Student: The target is a DUF3992 domain-containing protein from Sutcliffiella, possibly just one domain of it: MSVVTWCFEKEREKVTDSFSGHFSLGCGEENVVLWESNKSVAVCTLSVFLAESCGEGVTVQVVDRKGCVETFTVTTNNTRSRTFKNVKEIRVTCEPGLQSFFCYGRYCCDVHYFI

The starting binder is a nanobody: QVQLVESGGGLVQAGGSLRLSCAASGNEFDEYFVGWYRQTPGSQRELVATIRINRDGGAGNTNYVDSVKGRFTISGDNAKNTVYLQMSSLKPEDTAVYYCNLFVLDPEYFSYTSYWGQGTQVTVSS

Where does it sit?

Tutor: On target strands carrying His22 to Gly26, Phe49, Ala51, Glu52, Phe102 and Tyr104 to Arg106, and on loops carrying Cys27, Glu29, Leu98 and Phe101. Numbering is sequential along each chain, with no antibody scheme. Nothing here has been made or tested; structures and binding effects are all predictions.

Student: Would ordering the binder with replacements R52K and F103Q give me a better one?

Tutor: Yes, it is predicted to bind better and becomes the baseline, our best so far. In CDR2, Lys52 keeps arginine's salt bridge to target Glu29 and hydrogen bond to the Ser24 backbone. In CDR3, Gln103 lies against target Phe101 and Phe102, as phenylalanine does. Such similar contacts leave the gain unexplained.

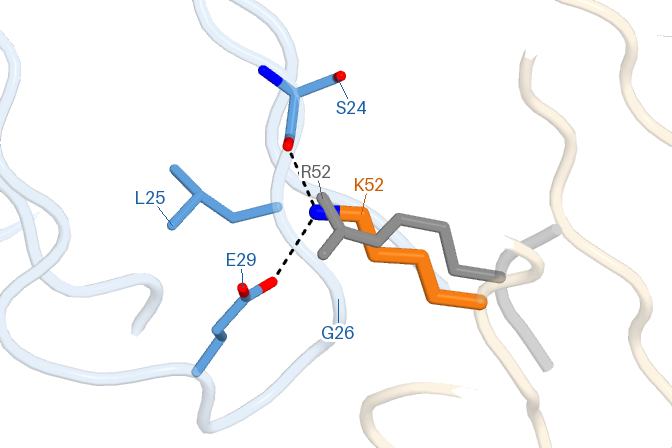
R52K near target Ser24 and Glu29, with the old side chain gray, the new one orange and target residues blue. In every panel, a dashed line is a polar contact in that particular model; the description keeps to bonds found in a majority of the models.

Student: With T50I and P107Y, would it lose grip?

Tutor: Yes, the predicted grip loosens greatly, and no reliable pose emerges. In the baseline, CDR2's Thr50 touches target Phe101 and CDR3's Pro107 touches target His22. Extra bulk at either spot might disturb the fit.

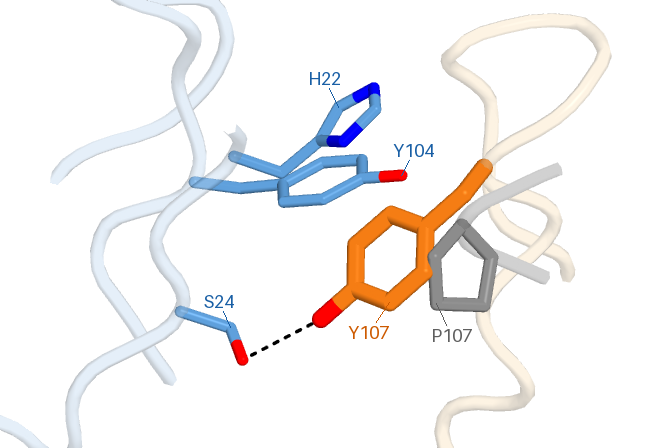
P107Y with target His22, Ser24 and Tyr104.

Student: Claim: F33W with F110V binds about as well as the baseline. True or false?

Tutor: False; predicted binding is worse. In CDR1, Trp33 keeps phenylalanine's contacts, reaches target Gly26 and hydrogen-bonds to Ser24. But CDR3's Val110 no longer reaches target Ala51, and binder Lys52 loses its salt bridge. Either loss could outweigh the additions.

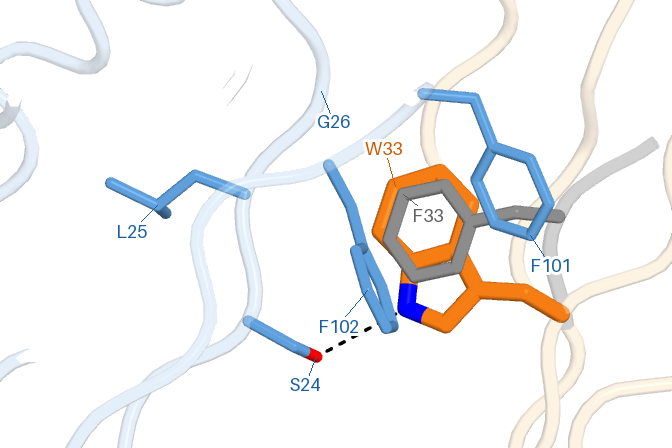
F33W among target Ser24, Leu25, Gly26, Phe101 and Phe102.

Student: Would ordering D106S with F110S get me a better binder?

Tutor: No, a far worse one is predicted, with no trustworthy pose. Binder Asp106 only grazes target Tyr104, whereas Phe110 covers target Phe49, Ala51 and Tyr104 to Arg106. A small, polar serine can hardly replace that ring, so I suspect this replacement more.

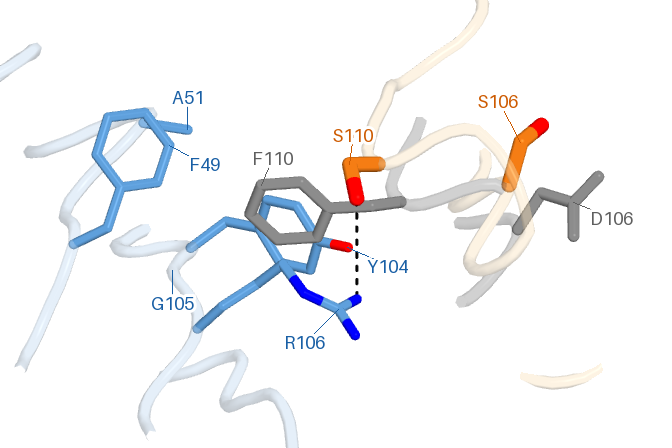
F110S and D106S with target Phe49, Ala51, Tyr104, Gly105 and Arg106.

Student: Would S111I with Y112W, both in CDR3, loosen the grip?

Tutor: Yes, it loosens in the model. Ser111's backbone hydrogen-bonds to target Tyr104, but Ile111 has no lasting contact. Trp112 stays on target Phe102 and Tyr104 and reaches Ser24, yet loses tyrosine's hydrogen bond to Glu52. Added greasy surface apparently doesn't repay those bonds.

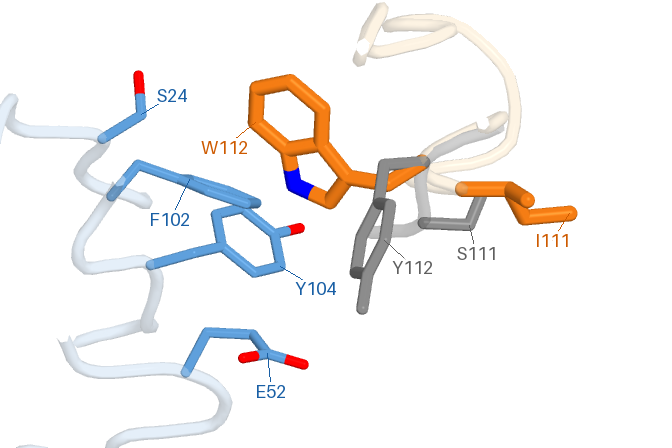
Y112W and S111I with target Ser24, Glu52, Phe102 and Tyr104.

Student: True or false: F33Y with L105V about equals the baseline?

Tutor: True, predicted binding is about equal, so the baseline stays. Tyr33 keeps the ring contacts and adds hydrogen bonds to target Ser24 and the Ser24 and Leu25 backbone. Binder Lys52 loses its own bond to Ser24, perhaps offsetting that. CDR3's Val105 touches target Phe102 and Tyr104, just like leucine.

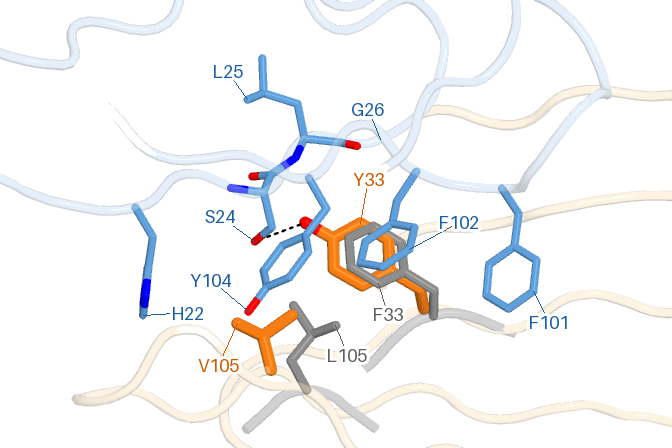
F33Y and L105V with target Ser24, Leu25, Phe101, Phe102 and Tyr104.

Student: Would L105V with P107W be a better binder to order?

Tutor: No, it is expected to be worse. Val105 again keeps leucine's partners, and Trp107, for all its size, touches only target His22, as proline does. The contacts don't explain the drop.

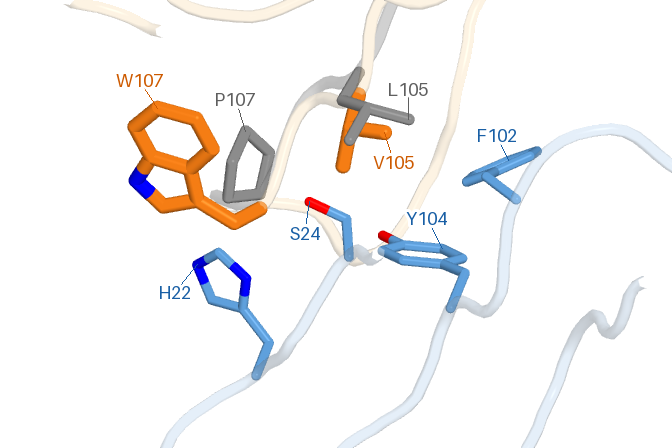
L105V and P107W with target His22, Ser24, Phe102 and Tyr104.

Student: Would the binder lose grip with L105V and Y112K?

Tutor: No, the predicted grip tightens, making this the baseline. Lys112 turns tyrosine's hydrogen bond with target Glu52 into a salt bridge, while its long chain still rests on Phe102 and Tyr104. Val105 keeps only target Tyr104. The charge pairing is the likelier cause, though this step doesn't isolate it.

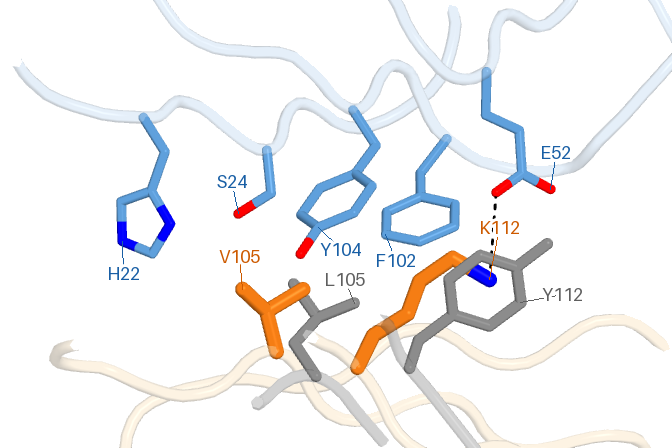
Y112K and L105V with target Glu52, Phe102 and Tyr104.

Student: Claim: F33W with S111R matches this baseline. Is that true?

Tutor: No, the variant is predicted to bind worse. Trp33 again gains target Gly26 and a hydrogen bond to Ser24, but binder Glu31 loses its bond there. Arg111, like isoleucine, gives up the backbone bond to target Tyr104. Since every residue has a backbone, the larger side chain may be shifting the loop.

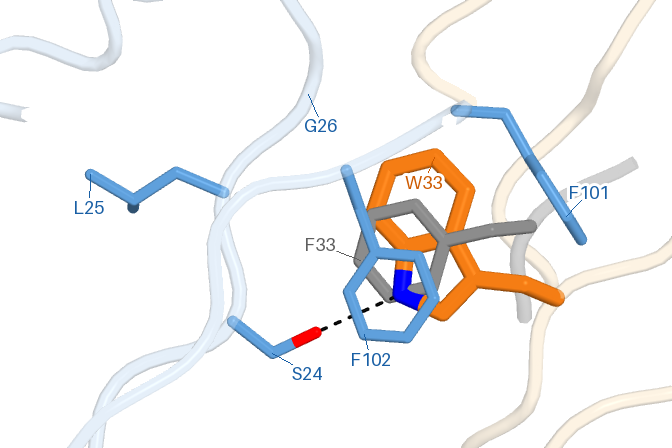
F33W beside target Ser24, Leu25, Gly26, Phe101 and Phe102.

Student: Would I get a better binder by ordering G35L with S111L?

Tutor: No, the prediction is a worse one. In CDR1, Leu35 presses on target Phe101, which glycine only brushes, but the binder's framework Tyr37 loses that ring, so the contact may be merely traded. Leu111 also drops the backbone bond to target Tyr104.

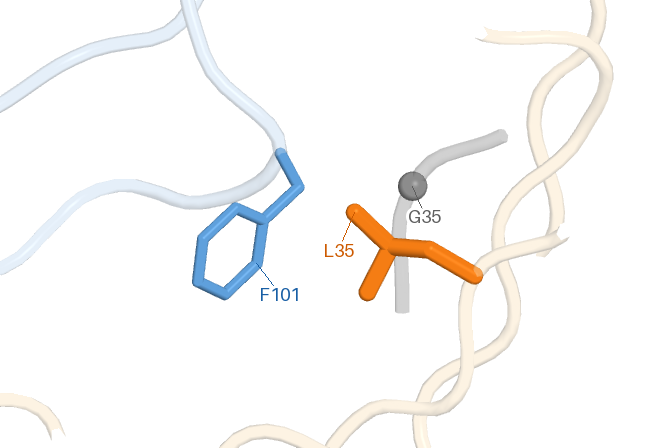
G35L beside target Phe101.

Student: Would G35K with Y109G weaken its hold?

Tutor: Yes, the modelled hold is far weaker, and the pose cannot be trusted. Gly35 and CDR3's Tyr109 only skim target Phe101 and His22, respectively. Lysine may crowd a charge against Phe101, or glycine may leave CDR3 too floppy; both are guesses.

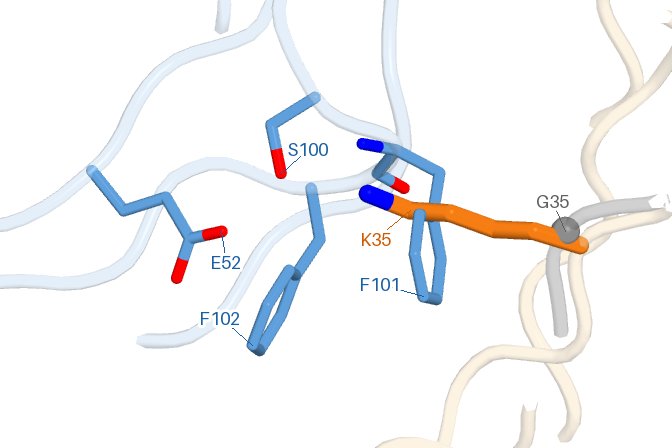
G35K, laid onto the earlier design's pose, with target Glu52, Ser100, Phe101 and Phe102.

Student: True or false: F33Y with P107W binds about like the baseline?

Tutor: False; it is predicted to bind better and becomes the baseline. Tyr33 adds its hydrogen bonds to target Ser24 and Leu25. Where proline scarcely meets target His22, Trp107 spreads over His22, Phe23, Ser24 and Tyr104. Binder Lys112 also gains a backbone bond to Tyr104. Neither replacement is part of a gain earlier, so their pairing, or having Lys112 present, may matter.

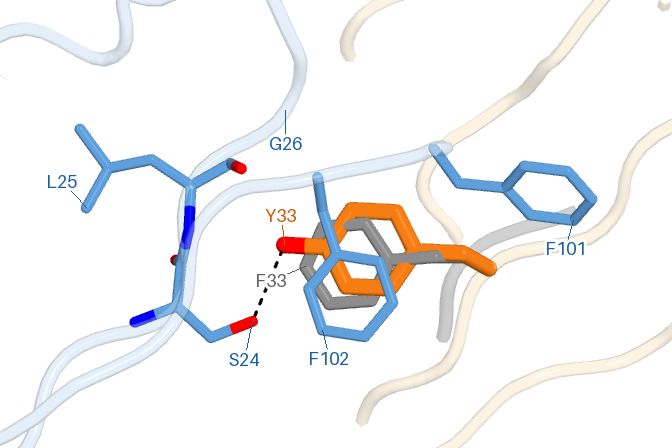
F33Y with target Ser24, Leu25, Phe101 and Phe102.

Student: Would ordering V34Y with T50W improve on that?

Tutor: No, predicted binding is far worse. In CDR1, Tyr34 hardly touches target Phe101, like valine. Trp50 extends threonine's contact with Phe101 to target Cys27 and Leu98, while binder Asn61 and Asn63 lose packing on Gly26 and Cys27. The large ring may displace its neighbours.

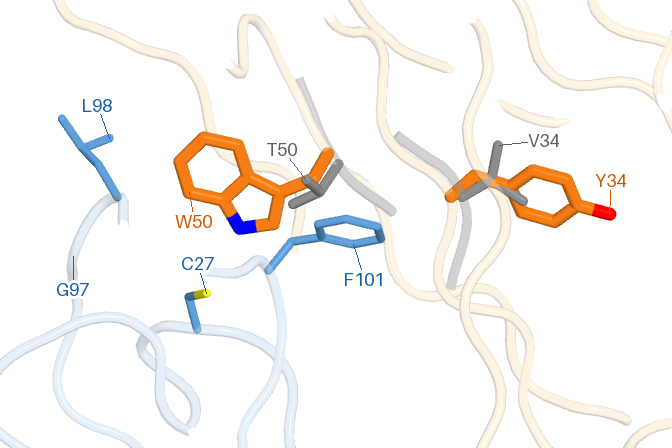
T50W and V34Y with target Cys27, Leu98 and Phe101.

Student: Would N101Y with K112Y cost it grip?

Tutor: Yes, a great deal of predicted grip. The binder's Tyr101, in CDR3, touches target Phe101 just as asparagine does. Tyr112 trades the salt bridge with target Glu52 for a hydrogen bond and loses the backbone bond to Tyr104. That fits a preference for lysine, though Tyr101 may share the blame.

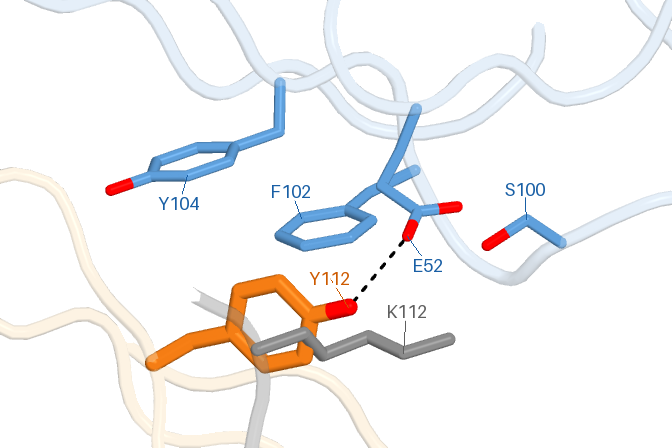
K112Y with target Glu52, Phe102 and Tyr104.

Student: Claim: E31I with R55K and the baseline bind about equally. True or false?

Tutor: True, they are predicted to be about equal, and the baseline stays. CDR1's position 31 only grazes target Ser24 either way, and CDR2's position 55 has no lasting contact. Binder Lys112 loses its backbone bond to target Tyr104 without evident cost.

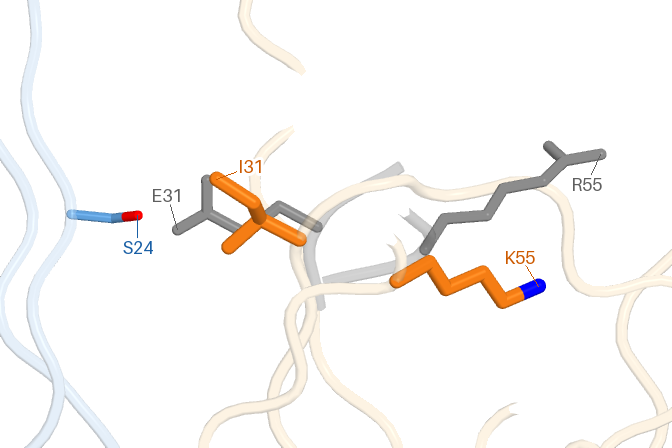
E31I and R55K with target Ser24.

Student: Which design comes out best overall?

Tutor: The one carrying F33Y, R52K, F103Q, L105V, P107W and Y112K. It has a confidently modelled interface and is predicted to bind far better than the start: QVQLVESGGGLVQAGGSLRLSCAASGNEFDEYYVGWYRQTPGSQRELVATIKINRDGGAGNTNYVDSVKGRFTISGDNAKNTVYLQMSSLKPEDTAVYYCNLQVVDWEYFSKTSYWGQGTQVTVSS

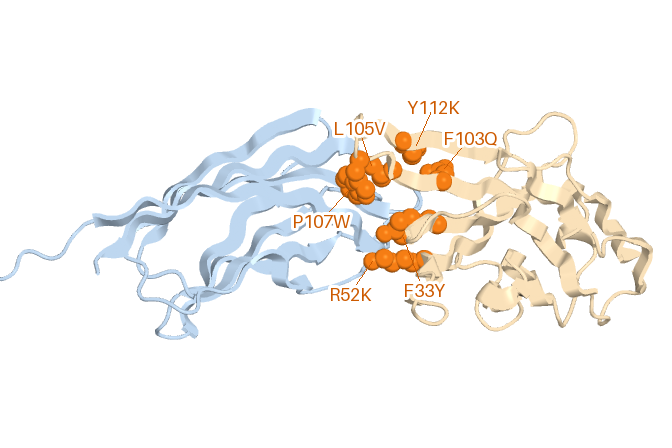
The whole final complex, target pale blue and binder pale orange, with side chains that differ from the start as orange spheres.

Student: So what does this target want?

Tutor: The predictions favor aromatic cover combined with well-placed polar groups. On the binder, that means Phe110 over the target's Phe49, Ala51 and Tyr104 patch, and Tyr33 hydrogen-bonding to the Ser24 and Leu25 backbone, together with Trp107 along His22 to Ser24. They favor lysines at binder positions 52 and 112, paired with target Glu29 and Glu52, respectively. Modest side chains suffice at binder positions 103 and 105, against target Phe101, Phe102 and Tyr104.

They disfavor shrinking binder Phe110, enlarging Ser111, putting tryptophan at 33, or adding bulk at binder positions 35, 50 and 101 around target Phe101. Replacements always come in pairs here, so each single-position preference is an inference.